Client: The target is a nonstructural protein from unclassified Microviridae.

Target sequence: MPDYRNKRMKVIVCIKDTAARVYGVPFVVQAAAQAVRSLRDEVNSKDSTSDVCKHPSDFELYELATFDEDSGNIAPFELPQLLCRAKDLKESD

Starting nanobody, numbered sequentially along the chain: QVQLVESGGGLVQPGGSLRLSCAASRSISDFNYVGWYRQAPGKERESVASHRVLFGTNYADSVKGRFTISRDNAKNTVYLQMNSLKPEDTAVYYCTTKPFFADEPSWGQGTQVTVSS

Consultant: Every structure and outcome here is computed, and none is measured in an assay.

Client: What happens when the first step changes the binder by N32S, R52N and G56F?

Consultant: Predicted affinity is much lower, and no reliable pose emerges. In the parent, Asn32 in CDR1 hydrogen-bonds to target Ser38, while Arg52 and Gly56 in CDR2 only graze the target near its Phe27. Serine may fall short of that bond, or phenylalanine may crowd the glycine's place.

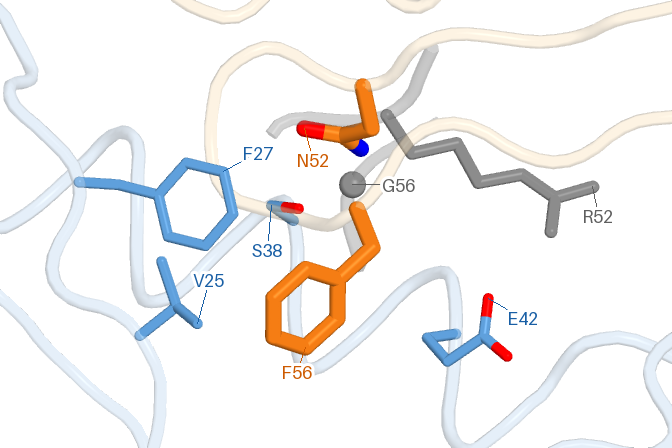
G56F and R52N on the parent's pose near target Phe27 and Glu42, with old side chains gray, new ones orange and target residues blue. Each close-up shows one of several predicted models, with close polar atoms joined by dashes; the discussion ignores those that don't recur across predictions.

Client: What about N58K and F101Y?

Consultant: Predicted affinity is higher, so this becomes the parent. Binder Asn58 has no lasting contact, whereas lysine there forms a salt bridge with target Glu42 and a hydrogen bond to Ser48. In CDR3, Phe101 lies against target Ala33, Gln34 and Arg37, but tyrosine only brushes Arg37. Binder Asn32 also switches its hydrogen bonding from target Ser38 to Gln34. The new charge pair may help, though neither change is tested alone.

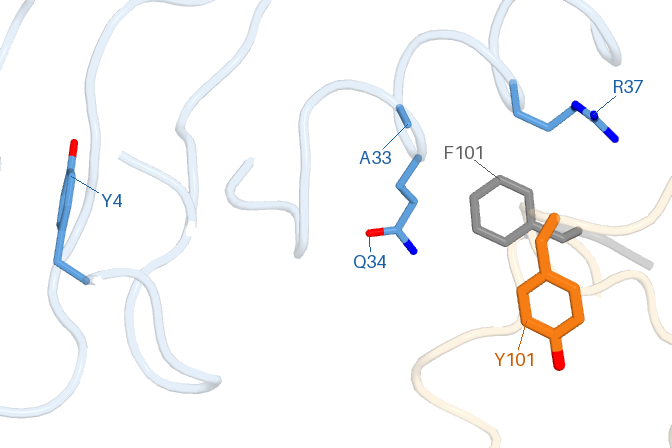
F101Y beside target Ala33, Gln34 and Arg37.

Client: And N32L, A102R and D103E on that parent?

Consultant: They leave predicted affinity lower. Leucine at binder position 32 rests against the target's helix but cannot make asparagine's two hydrogen bonds to its Gln34, a plausible cost. In CDR3, Arg102 keeps alanine's backbone hydrogen bond to target Arg37, and Glu103 keeps aspartate's salt bridge to it.

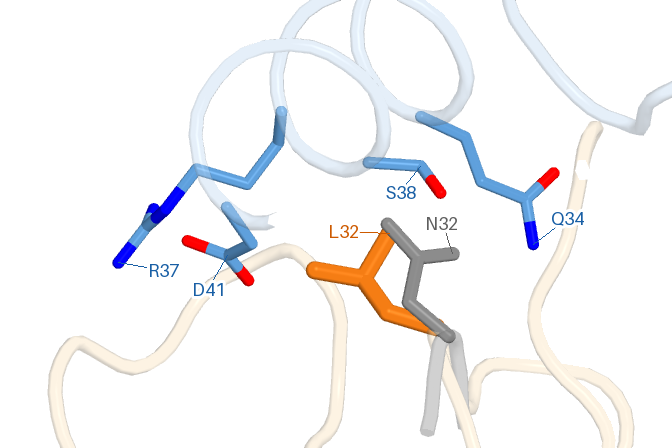
N32L beside target Gln34, Arg37 and Ser38.

Client: How do F55Y and D103L fare?

Consultant: Predicted affinity is far lower, with no dependable pose. The parent's Phe55, in CDR2, nestles against target Ile15, Leu39, Glu42 and Val52, a largely nonpolar site that may not accommodate a hydroxyl. Leucine at binder position 103 also removes the charge that pairs with target Arg37. Either could be responsible.

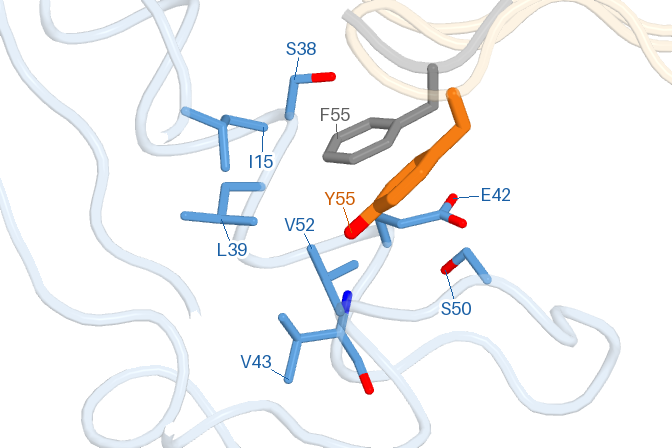
F55Y on the parent's pose, near target Ile15, Leu39, Glu42 and Val52.

Client: Suppose the changes are R52F, F55L and F100H.

Consultant: Then predicted affinity is much lower, and the binder has no clear placement. The parent's Arg52 now forms a salt bridge with target Glu42, which phenylalanine cannot do. Leucine offers less surface than binder Phe55, and histidine is more polar than binder Phe100, which leans on target Gln34 and Arg37. Their effects cannot be separated.

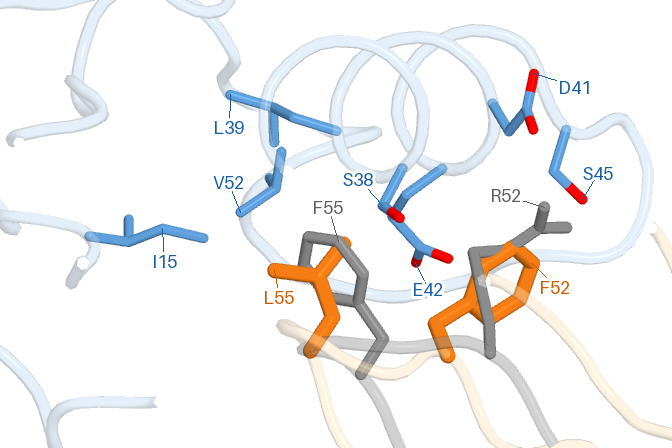
F55L and R52F near target Ile15, Leu39, Asp41 and Glu42.

Client: What comes of S29G, L54E and D103G?

Consultant: A far lower predicted affinity, without a trustworthy pose. The parent's Leu54, in CDR2, sits against target Phe27 and Ala35, where burying a carboxylate would probably be costly. Glycine at binder position 103 gives up the salt bridge to target Arg37. Binder Ser29, in CDR1, has little contact to lose.

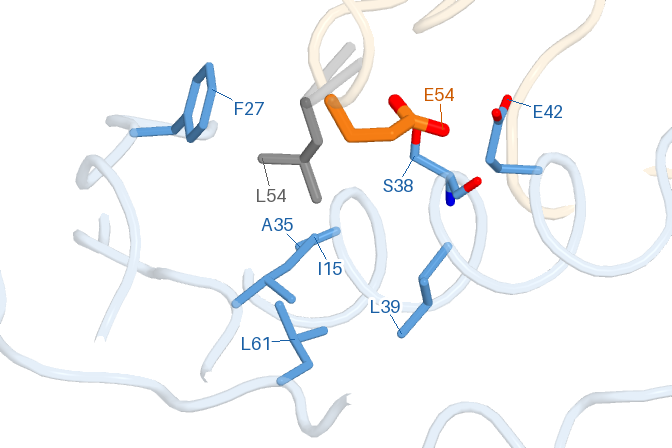
L54E on the parent's pose, near target Ile15, Phe27, Ala35 and Leu39.

Client: And S29L, K58F and F100L?

Consultant: Predicted affinity is much lower, and the pose is unresolved. Phenylalanine cannot reproduce binder Lys58's bonds to target Glu42 and Ser48. The leucines replace the lightly engaged binder Ser29 and the ring lying against target Gln34 and Arg37. The starting design has a pose without Lys58, so its loss may not be the whole explanation.

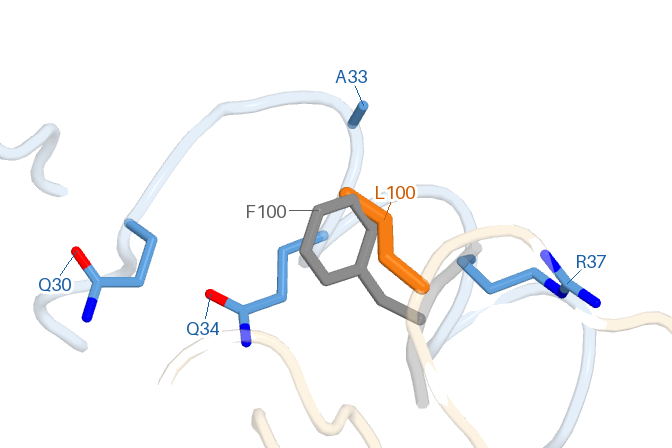
F100L near target Gln34 and Arg37.

Client: Where do S29A, N32V and F55L lead?

Consultant: To much lower predicted affinity and no credible pose. Valine lacks the amide that binder Asn32 uses to bond with target Gln34, and leucine may fill the site at target Ile15 and Val52 less well than phenylalanine. F55L has now appeared in two large losses, though never alone.

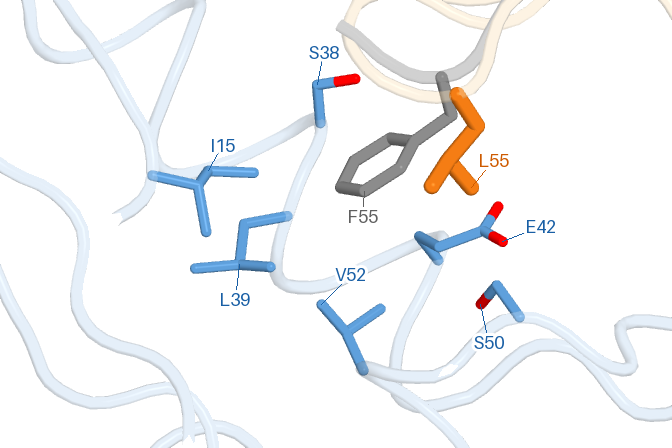
F55L on the parent's pose, near target Ile15, Leu39 and Val52.

Client: What do R52K, F100V and A102G do?

Consultant: Predicted affinity is lower. Binder Lys52 keeps arginine's salt bridge to target Glu42 but loses its packing against Asp41 and Glu42. Binder Val100 still touches target Gln34, and both it and Gly102 make backbone hydrogen bonds to target Arg37. Meanwhile, binder Lys58 loses both its bonds, which may contribute, as may the flexibility glycine adds.

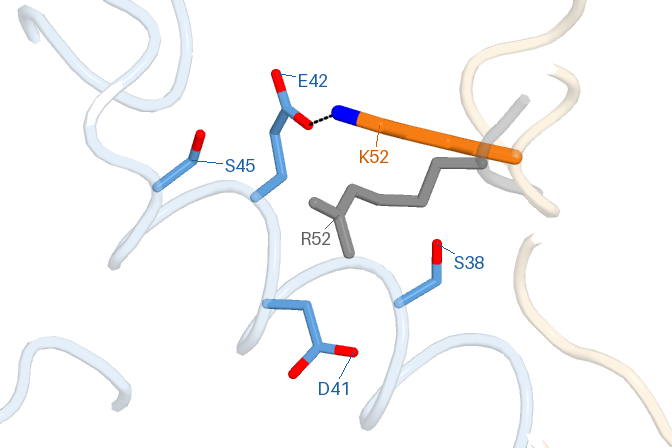
R52K beside target Asp41 and Glu42.

Client: How about S29A with L54P?

Consultant: Predicted affinity comes out far lower, with no convincing pose. Proline shortens the side chain that meets target Phe27 and Ala35, and it constrains the backbone, so it could distort CDR2. That seems likelier than an effect of trimming binder Ser29, although S29A is also part of an earlier large loss.

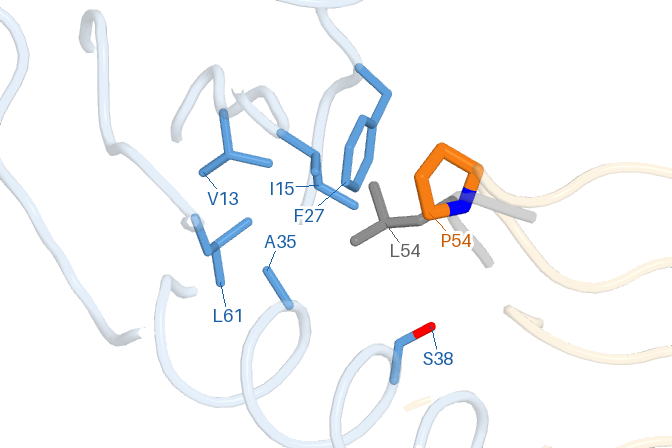
L54P near target Ile15, Phe27 and Ala35.

Client: And R52Y with Y101D?

Consultant: The pair gives much lower predicted affinity and an uncertain pose. Tyrosine cannot replace binder Arg52's salt bridge to target Glu42. Aspartate might seem suited to target Arg37, which binder Tyr101 only skims, but any benefit fails to show. All three uncharged replacements at binder position 52 accompany large losses, suggesting that a positive charge matters there.

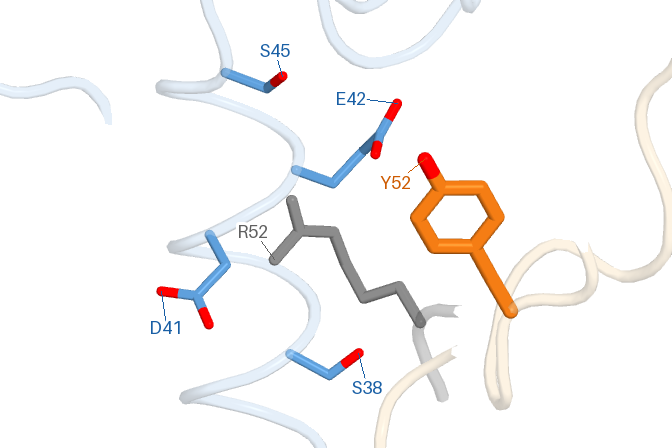
R52Y beside target Asp41 and Glu42.

Client: What follows from S29E, R52K and P99E?

Consultant: Predicted affinity is higher, and all three carry forward. Where binder Ser29 hardly reaches the target, glutamate forms a salt bridge with its Lys10 and rests against its Gln30, despite the like charge of its Glu69 nearby. Binder Lys52 retains the bridge to target Glu42, and position 99 makes no lasting contact before or after. The pose shifts, bringing binder Leu54 onto target Ile15 and Leu61 and away from Phe27. The new bridge is a plausible contributor, but the shift could matter too.

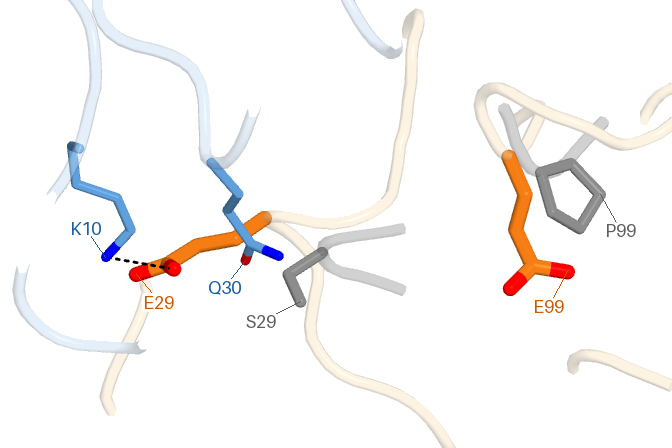
S29E and P99E, with target Lys10 and Gln30.

Client: What about I28L, Y33I and F100V?

Consultant: With these, predicted affinity is higher, making this the parent. Binder positions 28 and 33 make no lasting target contact with either side chain. Binder Val100 keeps phenylalanine's contact with target Gln34 but loses those with Ser38 and Arg37. Elsewhere, binder Glu29 gains a hydrogen bond to target Gln30, and binder Asn32 trades its bond to target Ser38 for two to Gln34. The changed residues' own contacts don't explain the gain; the loops may settle differently.

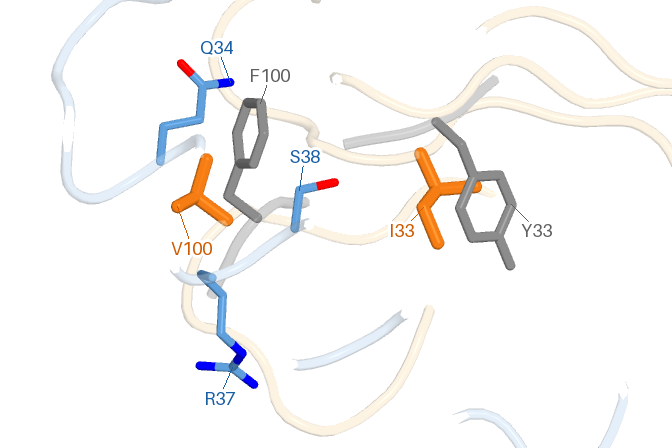
F100V and Y33I, with target Gln34, Arg37 and Ser38.

Client: How do L54I, Y101F and D103K turn out?

Consultant: Predicted affinity is far lower. The parent's Leu54 touches target Ile15, Phe27, Ala35, Leu39 and Leu61; isoleucine, branching nearer the backbone, misses the last two. Binder Phe101 meets target Ala33 but loses the backbone bond to Arg37. Binder Lys103 makes no lasting contact, as expected if target Arg37 repels it, and binder Glu29 loses its bridge to target Lys10. Several losses probably add up.

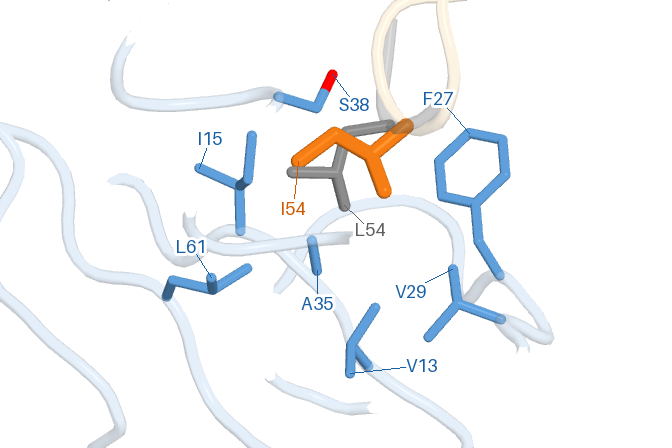
L54I near target Ile15, Phe27, Ala35 and Leu61.

Client: And F31Y, L54Y and G56K?

Consultant: Much lower predicted affinity results, with no reliable pose. Tyrosine may be too large and polar for binder Leu54's hydrophobic site. Binder Phe31 and Gly56 only graze target Gln34 and Phe27, respectively, but lysine in place of glycine could strain the CDR2 turn.

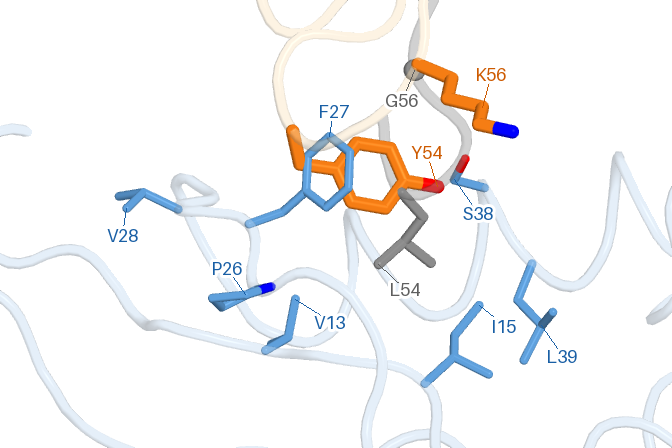
L54Y and G56K on the parent's pose, near target Ile15, Phe27 and Leu39.

Client: What happens with D30N, F31G and D103F?

Consultant: Predicted affinity is much lower. Binder position 30 stays peripheral, and Gly31 gains a backbone hydrogen bond to target Gln34. Binder Phe103, however, merely brushes target Arg37, where aspartate forms a salt bridge. That loss is a likely cause, though removing binder Phe31's ring could also loosen CDR1.

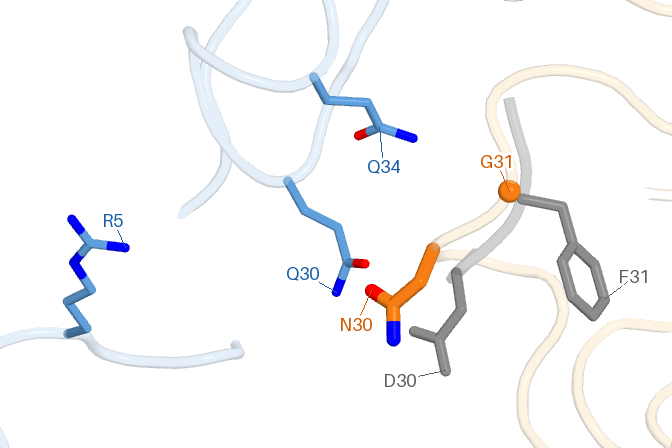
D30N and F31G near target Gln30 and Gln34.

Client: Which design is best overall?

Consultant: The one carrying I28L, S29E, Y33I, R52K, N58K, P99E, F100V and F101Y. Its predicted affinity is much higher than the start's, with moderate confidence in the modelled interface.

Its sequence: QVQLVESGGGLVQPGGSLRLSCAASRSLEDFNIVGWYRQAPGKERESVASHKVLFGTKYADSVKGRFTISRDNAKNTVYLQMNSLKPEDTAVYYCTTKEVYADEPSWGQGTQVTVSS

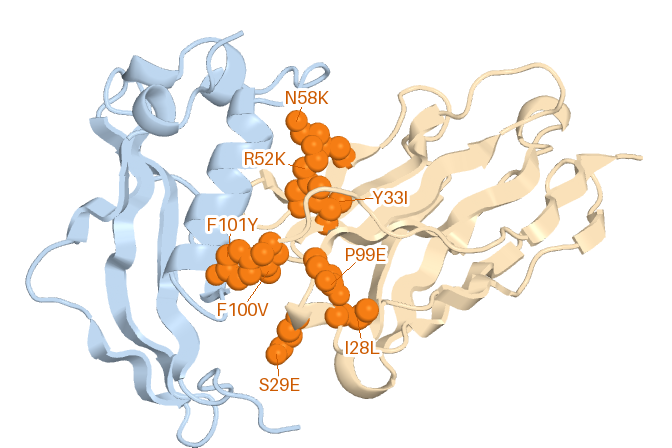
The whole final complex, target pale blue and binder pale orange, with side chains that differ from the start as orange spheres.

Client: What does this target want from a binder?

Consultant: The predictions favor a hydrophobic anchor with matched charges around it. Binder Leu54 and Phe55 cover the patch formed by target Ile15, Phe27, Ala35, Leu39, Val52 and Leu61. Shape seems to matter, since even conservative replacements accompany large losses.

Around that anchor, they favor a positive side chain at binder position 52 for target Glu42, and acids at binder positions 29 and 103 for target Lys10 and Arg37. Binder Lys98, never varied, pairs with target Asp41, whereas binder Lys58's salt bridge does not persist in the best design. Binder Asn32 supplies an amide for target Gln34. Backbone hydrogen bonds link binder Val53 to target Ser38, and binder Tyr101 and Ala102 to target Arg37.

The predictions argue against disturbing the binder's Leu54 and Phe55, replacing its Asn32, or removing its charges at 52 and 103. Because every step combines changes, each preference remains an inference.